The target is a putative galactitol-specific IIB component of a bacterial phosphotransferase system (PTS), from the Terrabacteria group. The binder is a helical miniprotein of 66 residues.

Target sequence: MKKCKILCVCGSGTVSSAMVAGKITEQLNERGWEVHAVETSPNGVETALSGDTYDLIACVSPVYQDFGIPKVNAVGMLTGMSENQVIEECLKILDNK

Starting design: SNIAERVAYFRKKLKRLTKLLQNEDLDEFKKLFDEVQAELDKEDPEEMKKNKKIIKILKEVYKDWQ

Structure prediction before any mutation:
């Protein structure tokens, strides 16, 4: 399997970043990617990025600053109603890395 | 109309709301959200429990993206 590392960013609100990270991991695994997913809050993004290299940032909460790492709006993983769009965007980034 | 048809109606609306948030069309999201919330508030909570849960999630996520 190809390997990638993804930073999942979720606010302190109603949705666990662990759930979103798990769903992305599972569906990317089905597409041939071994995923290392790390979870953080918006306030923790800069620290997480200083500590390691990431292939993409999955945003359940907004990350407005440009860190030079591709971002994917991952809201579709929350309701289950647009998961394929999130995964296809992730794959576009990952297949071109 | 029967319950299944009304549930399916709201699922389509919630899917559109999800896509609007995902595409960051926040003005259009807000307009449709207010319409869908008003319609869903008229429904029996027991019959629309799952849809009411999803719209709550969308509302909280929208607050993050404002």

The binder starts out leaning on the target with its first and third helices. On helix 1, R11, L14 and K15 rest against the target's M81, L21 meets V75, and T18 hydrogen-bonds to T79. At the end of that helix, Q22, N23 and E24 form polar links to a target patch made of N73, G76, S82 and Q85. On helix 3, I54, I57, L58 and V61 cover the target's V75, L78 and T79. The binder's D64 hydrogen-bonds to S61, and its W65 nestles among target residues C59 to P62, N73 and V75.

Each step makes one or more substitutions in the baseline, the best design so far. Every structure here, and every gain, loss or tie, is an estimate from computation rather than a measurement.

What happens with R11F + L21Y?

Result: Predicted binding is much weaker. Binder R11 lay against target M81, and L21 against V75, but with aromatic rings at both positions the model cannot place the binder reliably. The extra bulk may not fit, though this step cannot show which ring is responsible.

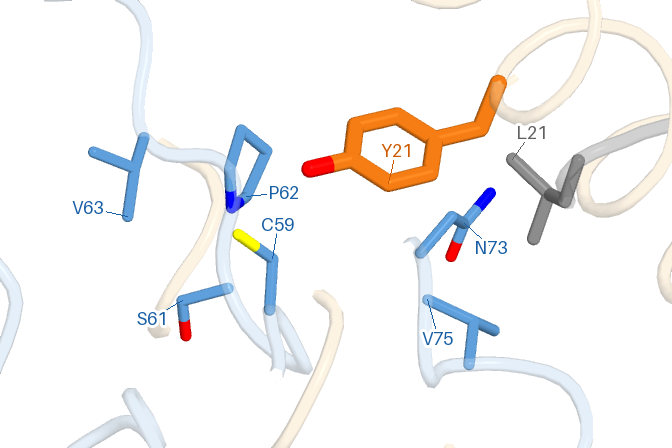
L21Y near target S61, P62, N73 and V75, with the old side chain in gray, the new one in orange and target residues in blue, as in all the close-ups. Dashes in these pictures mark polar contacts in a single prediction; only those that persist from model to model count as bonds in the text.

How does R11K + T18Q fare?

Result: Computed binding goes down. Binder K11 keeps the contact with target M81. The longer Q18 still hydrogen-bonds to T79 and now also reaches its backbone and G76, while binder L14 loses touch with M81. Added contacts at one position do not guarantee a better interface overall.

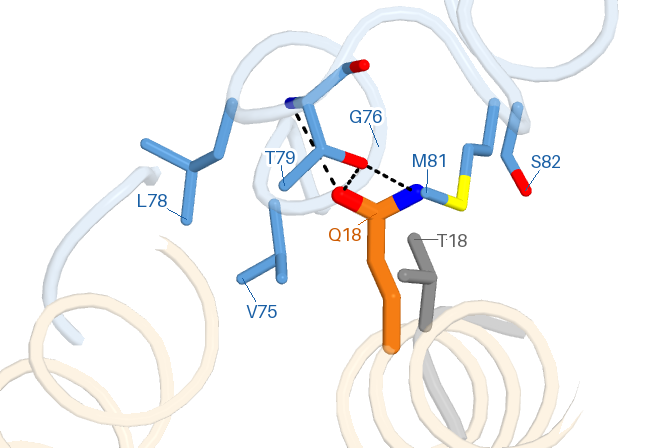
T18Q beside target G76, T79 and M81.

What does L58H + D64R do?

Result: The pair is predicted to boost binding, and it enters the baseline. Binder H58 sits against target T79, as the leucine did. Where D64 hydrogen-bonded to target S61, R64 lies along that residue and bonds to the backbone of S12 and V60. Arginine's reach and hydrogen-bond donors plausibly suit these loops, although the two substitutions share the credit. Binder I57 also picks up T79, while Q22 and N23 lose their contacts with Q85.

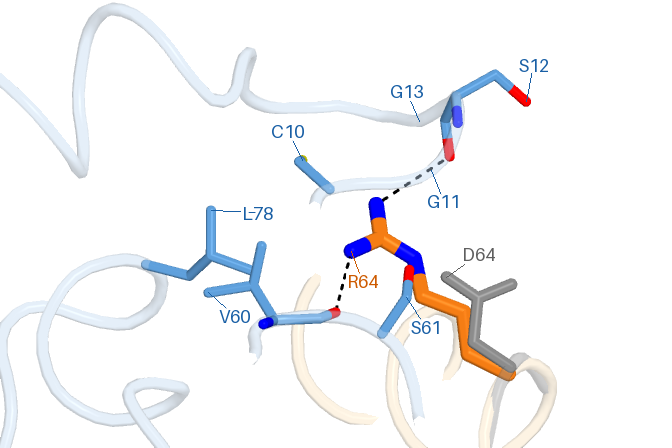
D64R among target S12, V60 and S61.

What about L21E + R64Q?

Result: The modelled interaction gets far weaker, and no dependable binding arrangement emerges. Binder L21 covered target V75 while its backbone hydrogen-bonded to N73, and glutamate brings a charge to that greasy spot. Glutamine at 64 is shorter than the arginine that reached the backbone of target S12 and V60. Either could be costly.

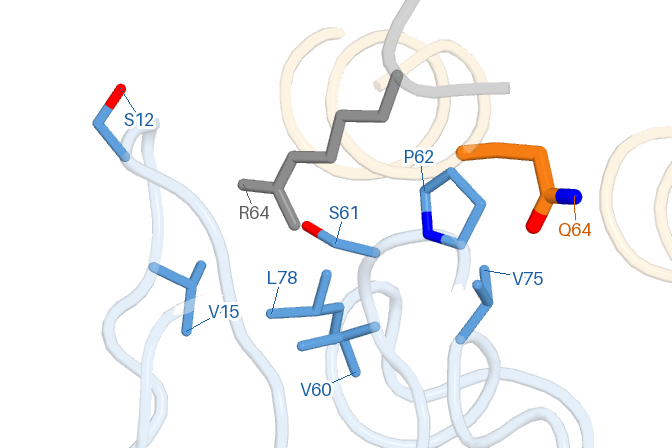
R64Q near target S12, V60 and S61, with the variant laid onto the earlier design's pose.

What does L21Y do alone?

Result: The predicted effect is strongly negative. The model again finds no convincing placement, so this substitution could by itself account for the first step. The space beside target V75 and N73, which accepts leucine, probably cannot take a broad, rigid ring.

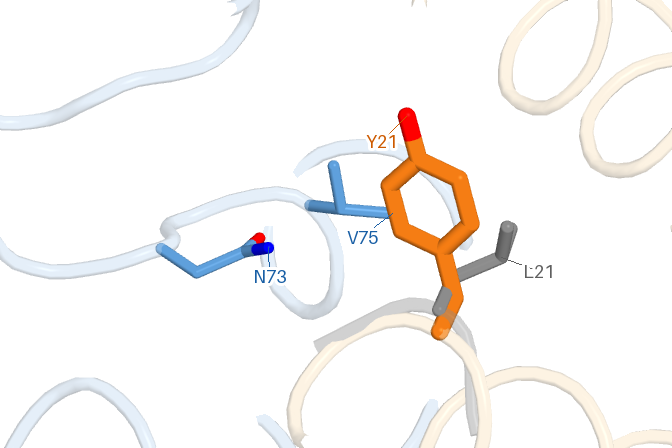
L21Y next to target N73 and V75.

And L21M?

Result: Predicted binding is stronger, and M21 is carried forward. Methionine keeps leucine's contact with target V75 and its backbone hydrogen bond to N73, and binder E24 regains the bond to N73 seen at the start. A flexible, unbranched hydrophobic chain may settle here more easily than leucine, without tyrosine's bulk or glutamate's charge.

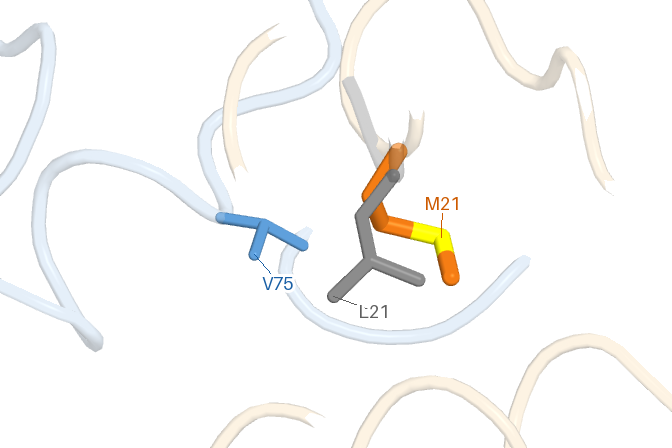
L21M next to target V75.

How does the design respond to K15A + T18V?

Result: Computed binding drops sharply, leaving the binder's position uncertain. Binder K15 and T18 both lay against target M81, and T18 hydrogen-bonded to T79. Alanine removes most of the lysine's chain, and valine keeps threonine's shape but lacks its hydroxyl. Both losses are plausible causes.

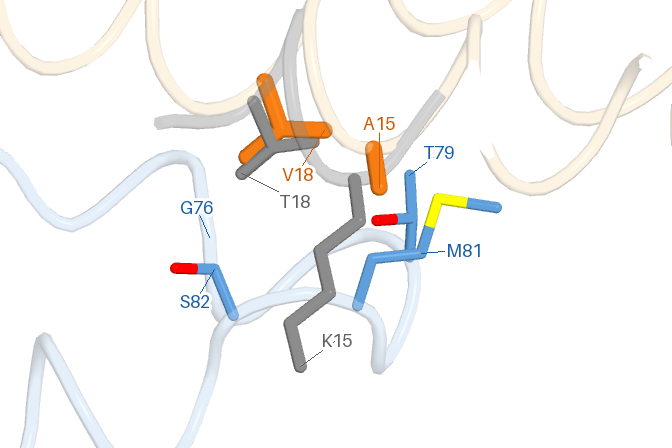
T18V and K15A near target T79 and M81.

What comes of L14V + R64Q?

Result: This combination is predicted to diminish binding greatly. Binder V14 actually makes clearer contact with target M81 than L14, which only grazed it. Q64 hydrogen-bonds to S61 but gives up arginine's bond to the V60 backbone, which binder W65 now makes. The binder also loses the links from K19 to target S82 and from E24 to N73. The damage cannot be assigned to either substitution alone.

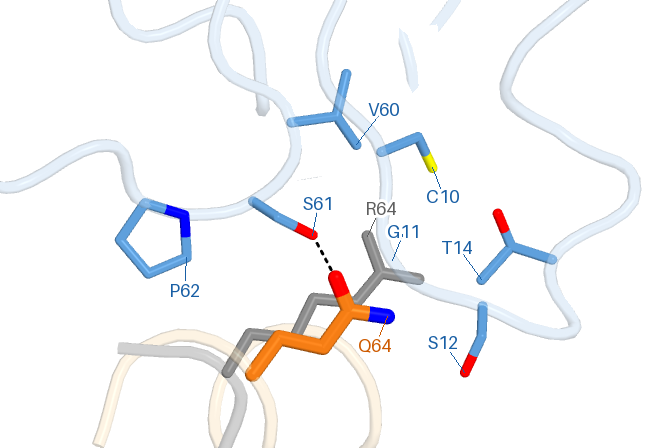
R64Q near target V60, S61 and P62.

Where does L14W + T18S lead?

Result: Predicted binding is far weaker, with no well-defined complex. Tryptophan puts a large ring where binder L14 brushed target M81. Serine keeps a hydroxyl that could bond to T79, but lacks the methyl group of T18, which also touched M81. Crowding at one position or lost packing at the other could be responsible.

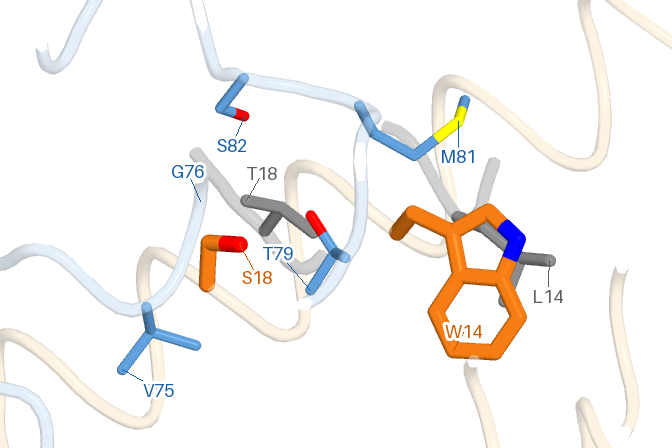
T18S and L14W near target T79 and M81.

Does E60A make a difference?

Result: The predicted effect is about neutral, so the baseline keeps E60. Neither glutamate nor alanine at this helix 3 position stays in contact with the target, which fits the lack of change.

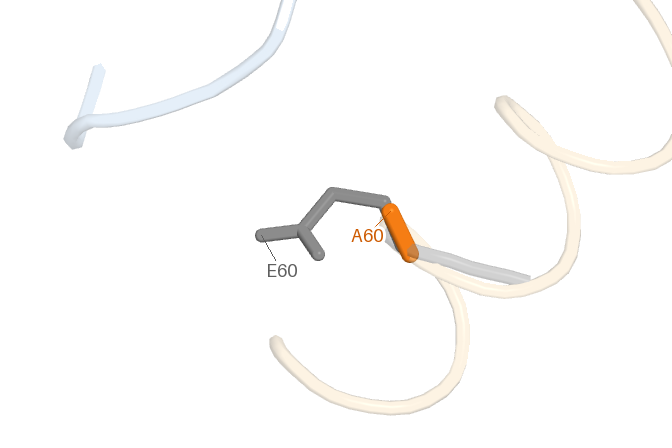
E60A, with no target residue close enough to be drawn.

What is the effect of K50E + K53R?

Result: Computed binding goes up, and both substitutions join the baseline. Neither helix 3 position holds a lasting contact with the target, before or after. Over on helix 1, binder Q22 gains hydrogen bonds to target S82 and Q85. A shift in overall charge or in helix positioning might be involved, but the contacts do not show how the effect travels.

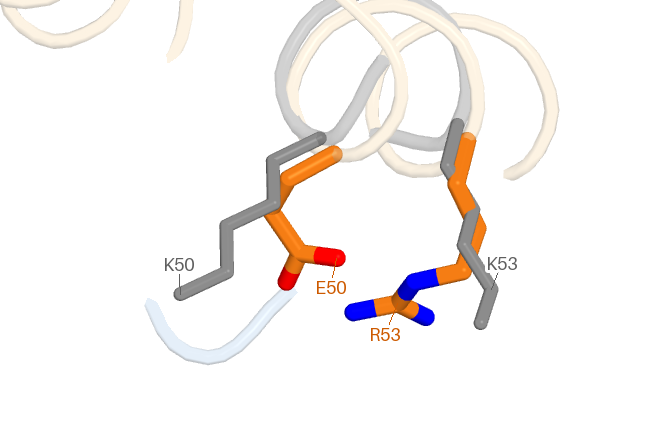
K50E and K53R, with no target residue near enough to be drawn.

What happens with L14I?

Result: The modelled interaction gets much weaker. Binder I14 touches target M81 just as L14 does in the current baseline, yet Q22 loses its hold on S82 and Q85. Isoleucine branches next to the backbone, as does the valine tried earlier, and that shape may disturb how helix 1 sits.

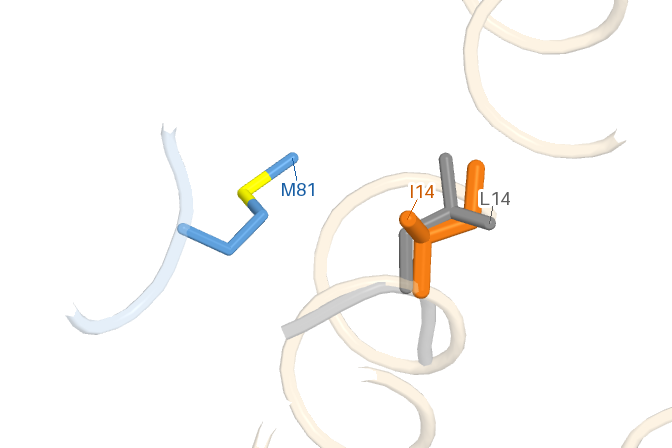
L14I beside target M81.

How does R64L fare?

Result: Predicted binding falls steeply. Binder L64 touches target S12, but its side chain cannot hydrogen-bond to the V60 backbone, and the contact with S61 disappears. Binder W65 picks up the V60 bond and a contact with C59, while Q22 and N23 lose hydrogen bonds to S82 and Q85, respectively. As a lone substitution, this is the clearest evidence that arginine matters here.

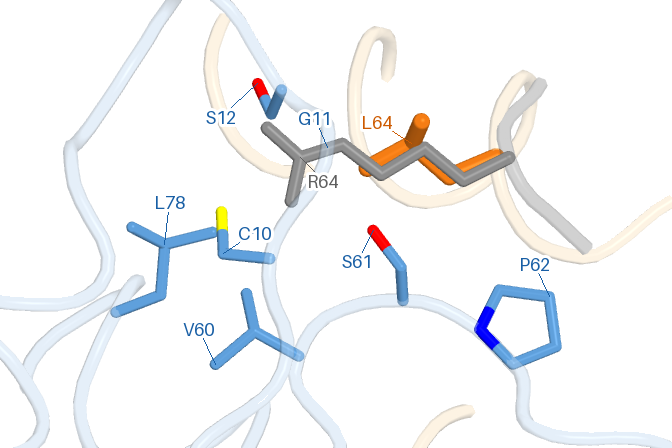
R64L among target S12, V60 and S61.

What about E24D + R64I?

Result: The predicted effect is negative. Binder E24 hydrogen-bonded to target N73, and the shorter aspartate makes no lasting contact. I64 rests against target S61 and P62 but lacks arginine's bond to V60. The decline is milder than with R64L, perhaps because the S61 contact and the bonds from binder Q22 survive.

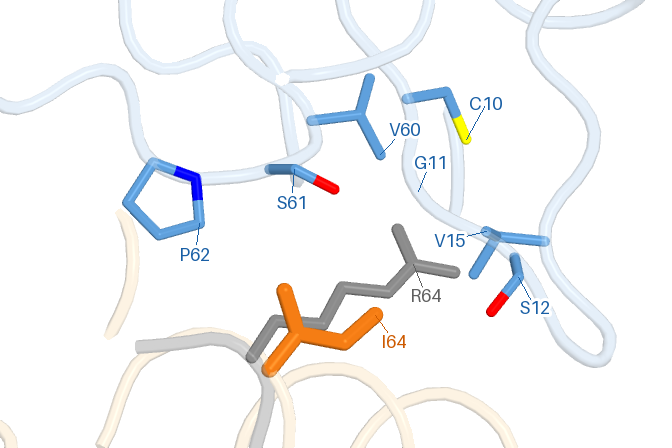
R64I near target V60, S61 and P62.

What does E24Q + I57M do?

Result: Computed binding goes down by a large margin. Binder Q24 only brushes target N73, where glutamate made a hydrogen bond. M57 keeps isoleucine's contact with L78 but loses T79. Binder L14 also leaves M81, and Q22 loses its bond to S82. Both substitutions thin out an existing interaction, and their effects cannot be separated.

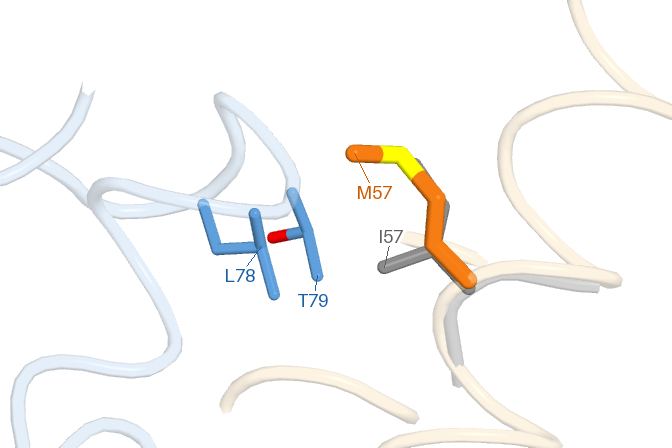
I57M beside target L78 and T79.

Does V61A change anything?

Result: Predicted binding is essentially unchanged, and V61 stays. Binder A61 still reaches target V75, while W65 gains a contact with C59 and Q22 loses its bond to S82. A smaller nonpolar side chain appears to be enough here.

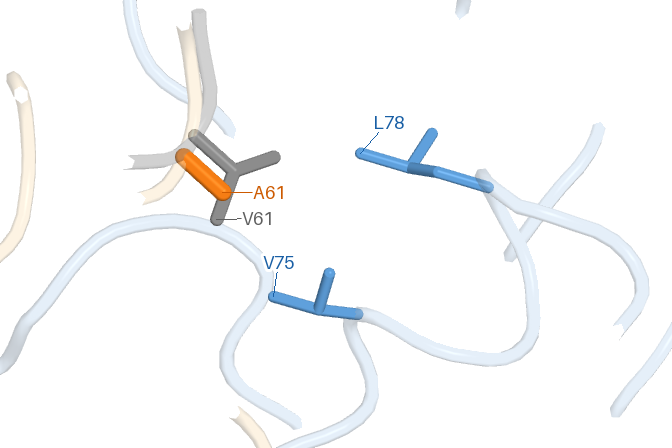
V61A next to target V75 and L78.

The best design overall carries L21M + K50E + K53R + L58H + D64R. Its predicted binding is far stronger than that of the starting design, and its interface is modelled with confidence.

Final design: SNIAERVAYFRKKLKRLTKLMQNEDLDEFKKLFDEVQAELDKEDPEEMKENKRIIKIHKEVYKRWQ

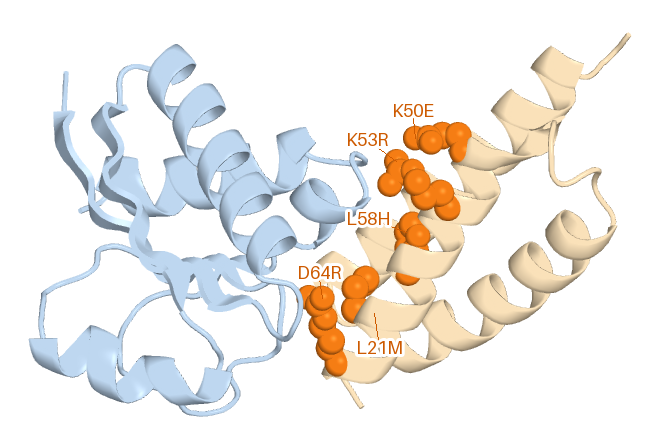
The final complex, with the target in pale blue, the binder in pale orange and the side chains that differ from the start as orange spheres.

So what does this target want from a binder? The predictions favor nonpolar cover for the target's V75, L78 and M81, with hydrogen bonds around the edges. On helix 1, that means flexible methionine at 21 against V75 and leucine at 14 against M81. They also favor keeping K15 beside M81, T18 bonded to T79 and E24 bonded to N73, although these were only changed in pairs. Binder Q22 and N23, never substituted, complete the polar network around target G76, S82 and Q85.

On helix 3, the predictions favor arginine at 64, long enough to bond to the target's V60 backbone while lying along S61. Binder I57 and H58 cover T79, with I57 also meeting L78, and the unchanged W65 spans the V60 to P62 loop, N73 and V75. Positions 60 and 61 tolerate alanine, and the pairing of E50 with R53 helps predicted binding without direct contact.

The clearest things to avoid are tyrosine at 21, isoleucine at 14 and leucine at 64, each enough on its own to cut predicted binding sharply. Paired substitutions also argue, less firmly, against a charge at 21, valine or tryptophan at 14, glutamine or isoleucine at 64, and replacing T18 or E24 even with a close relative.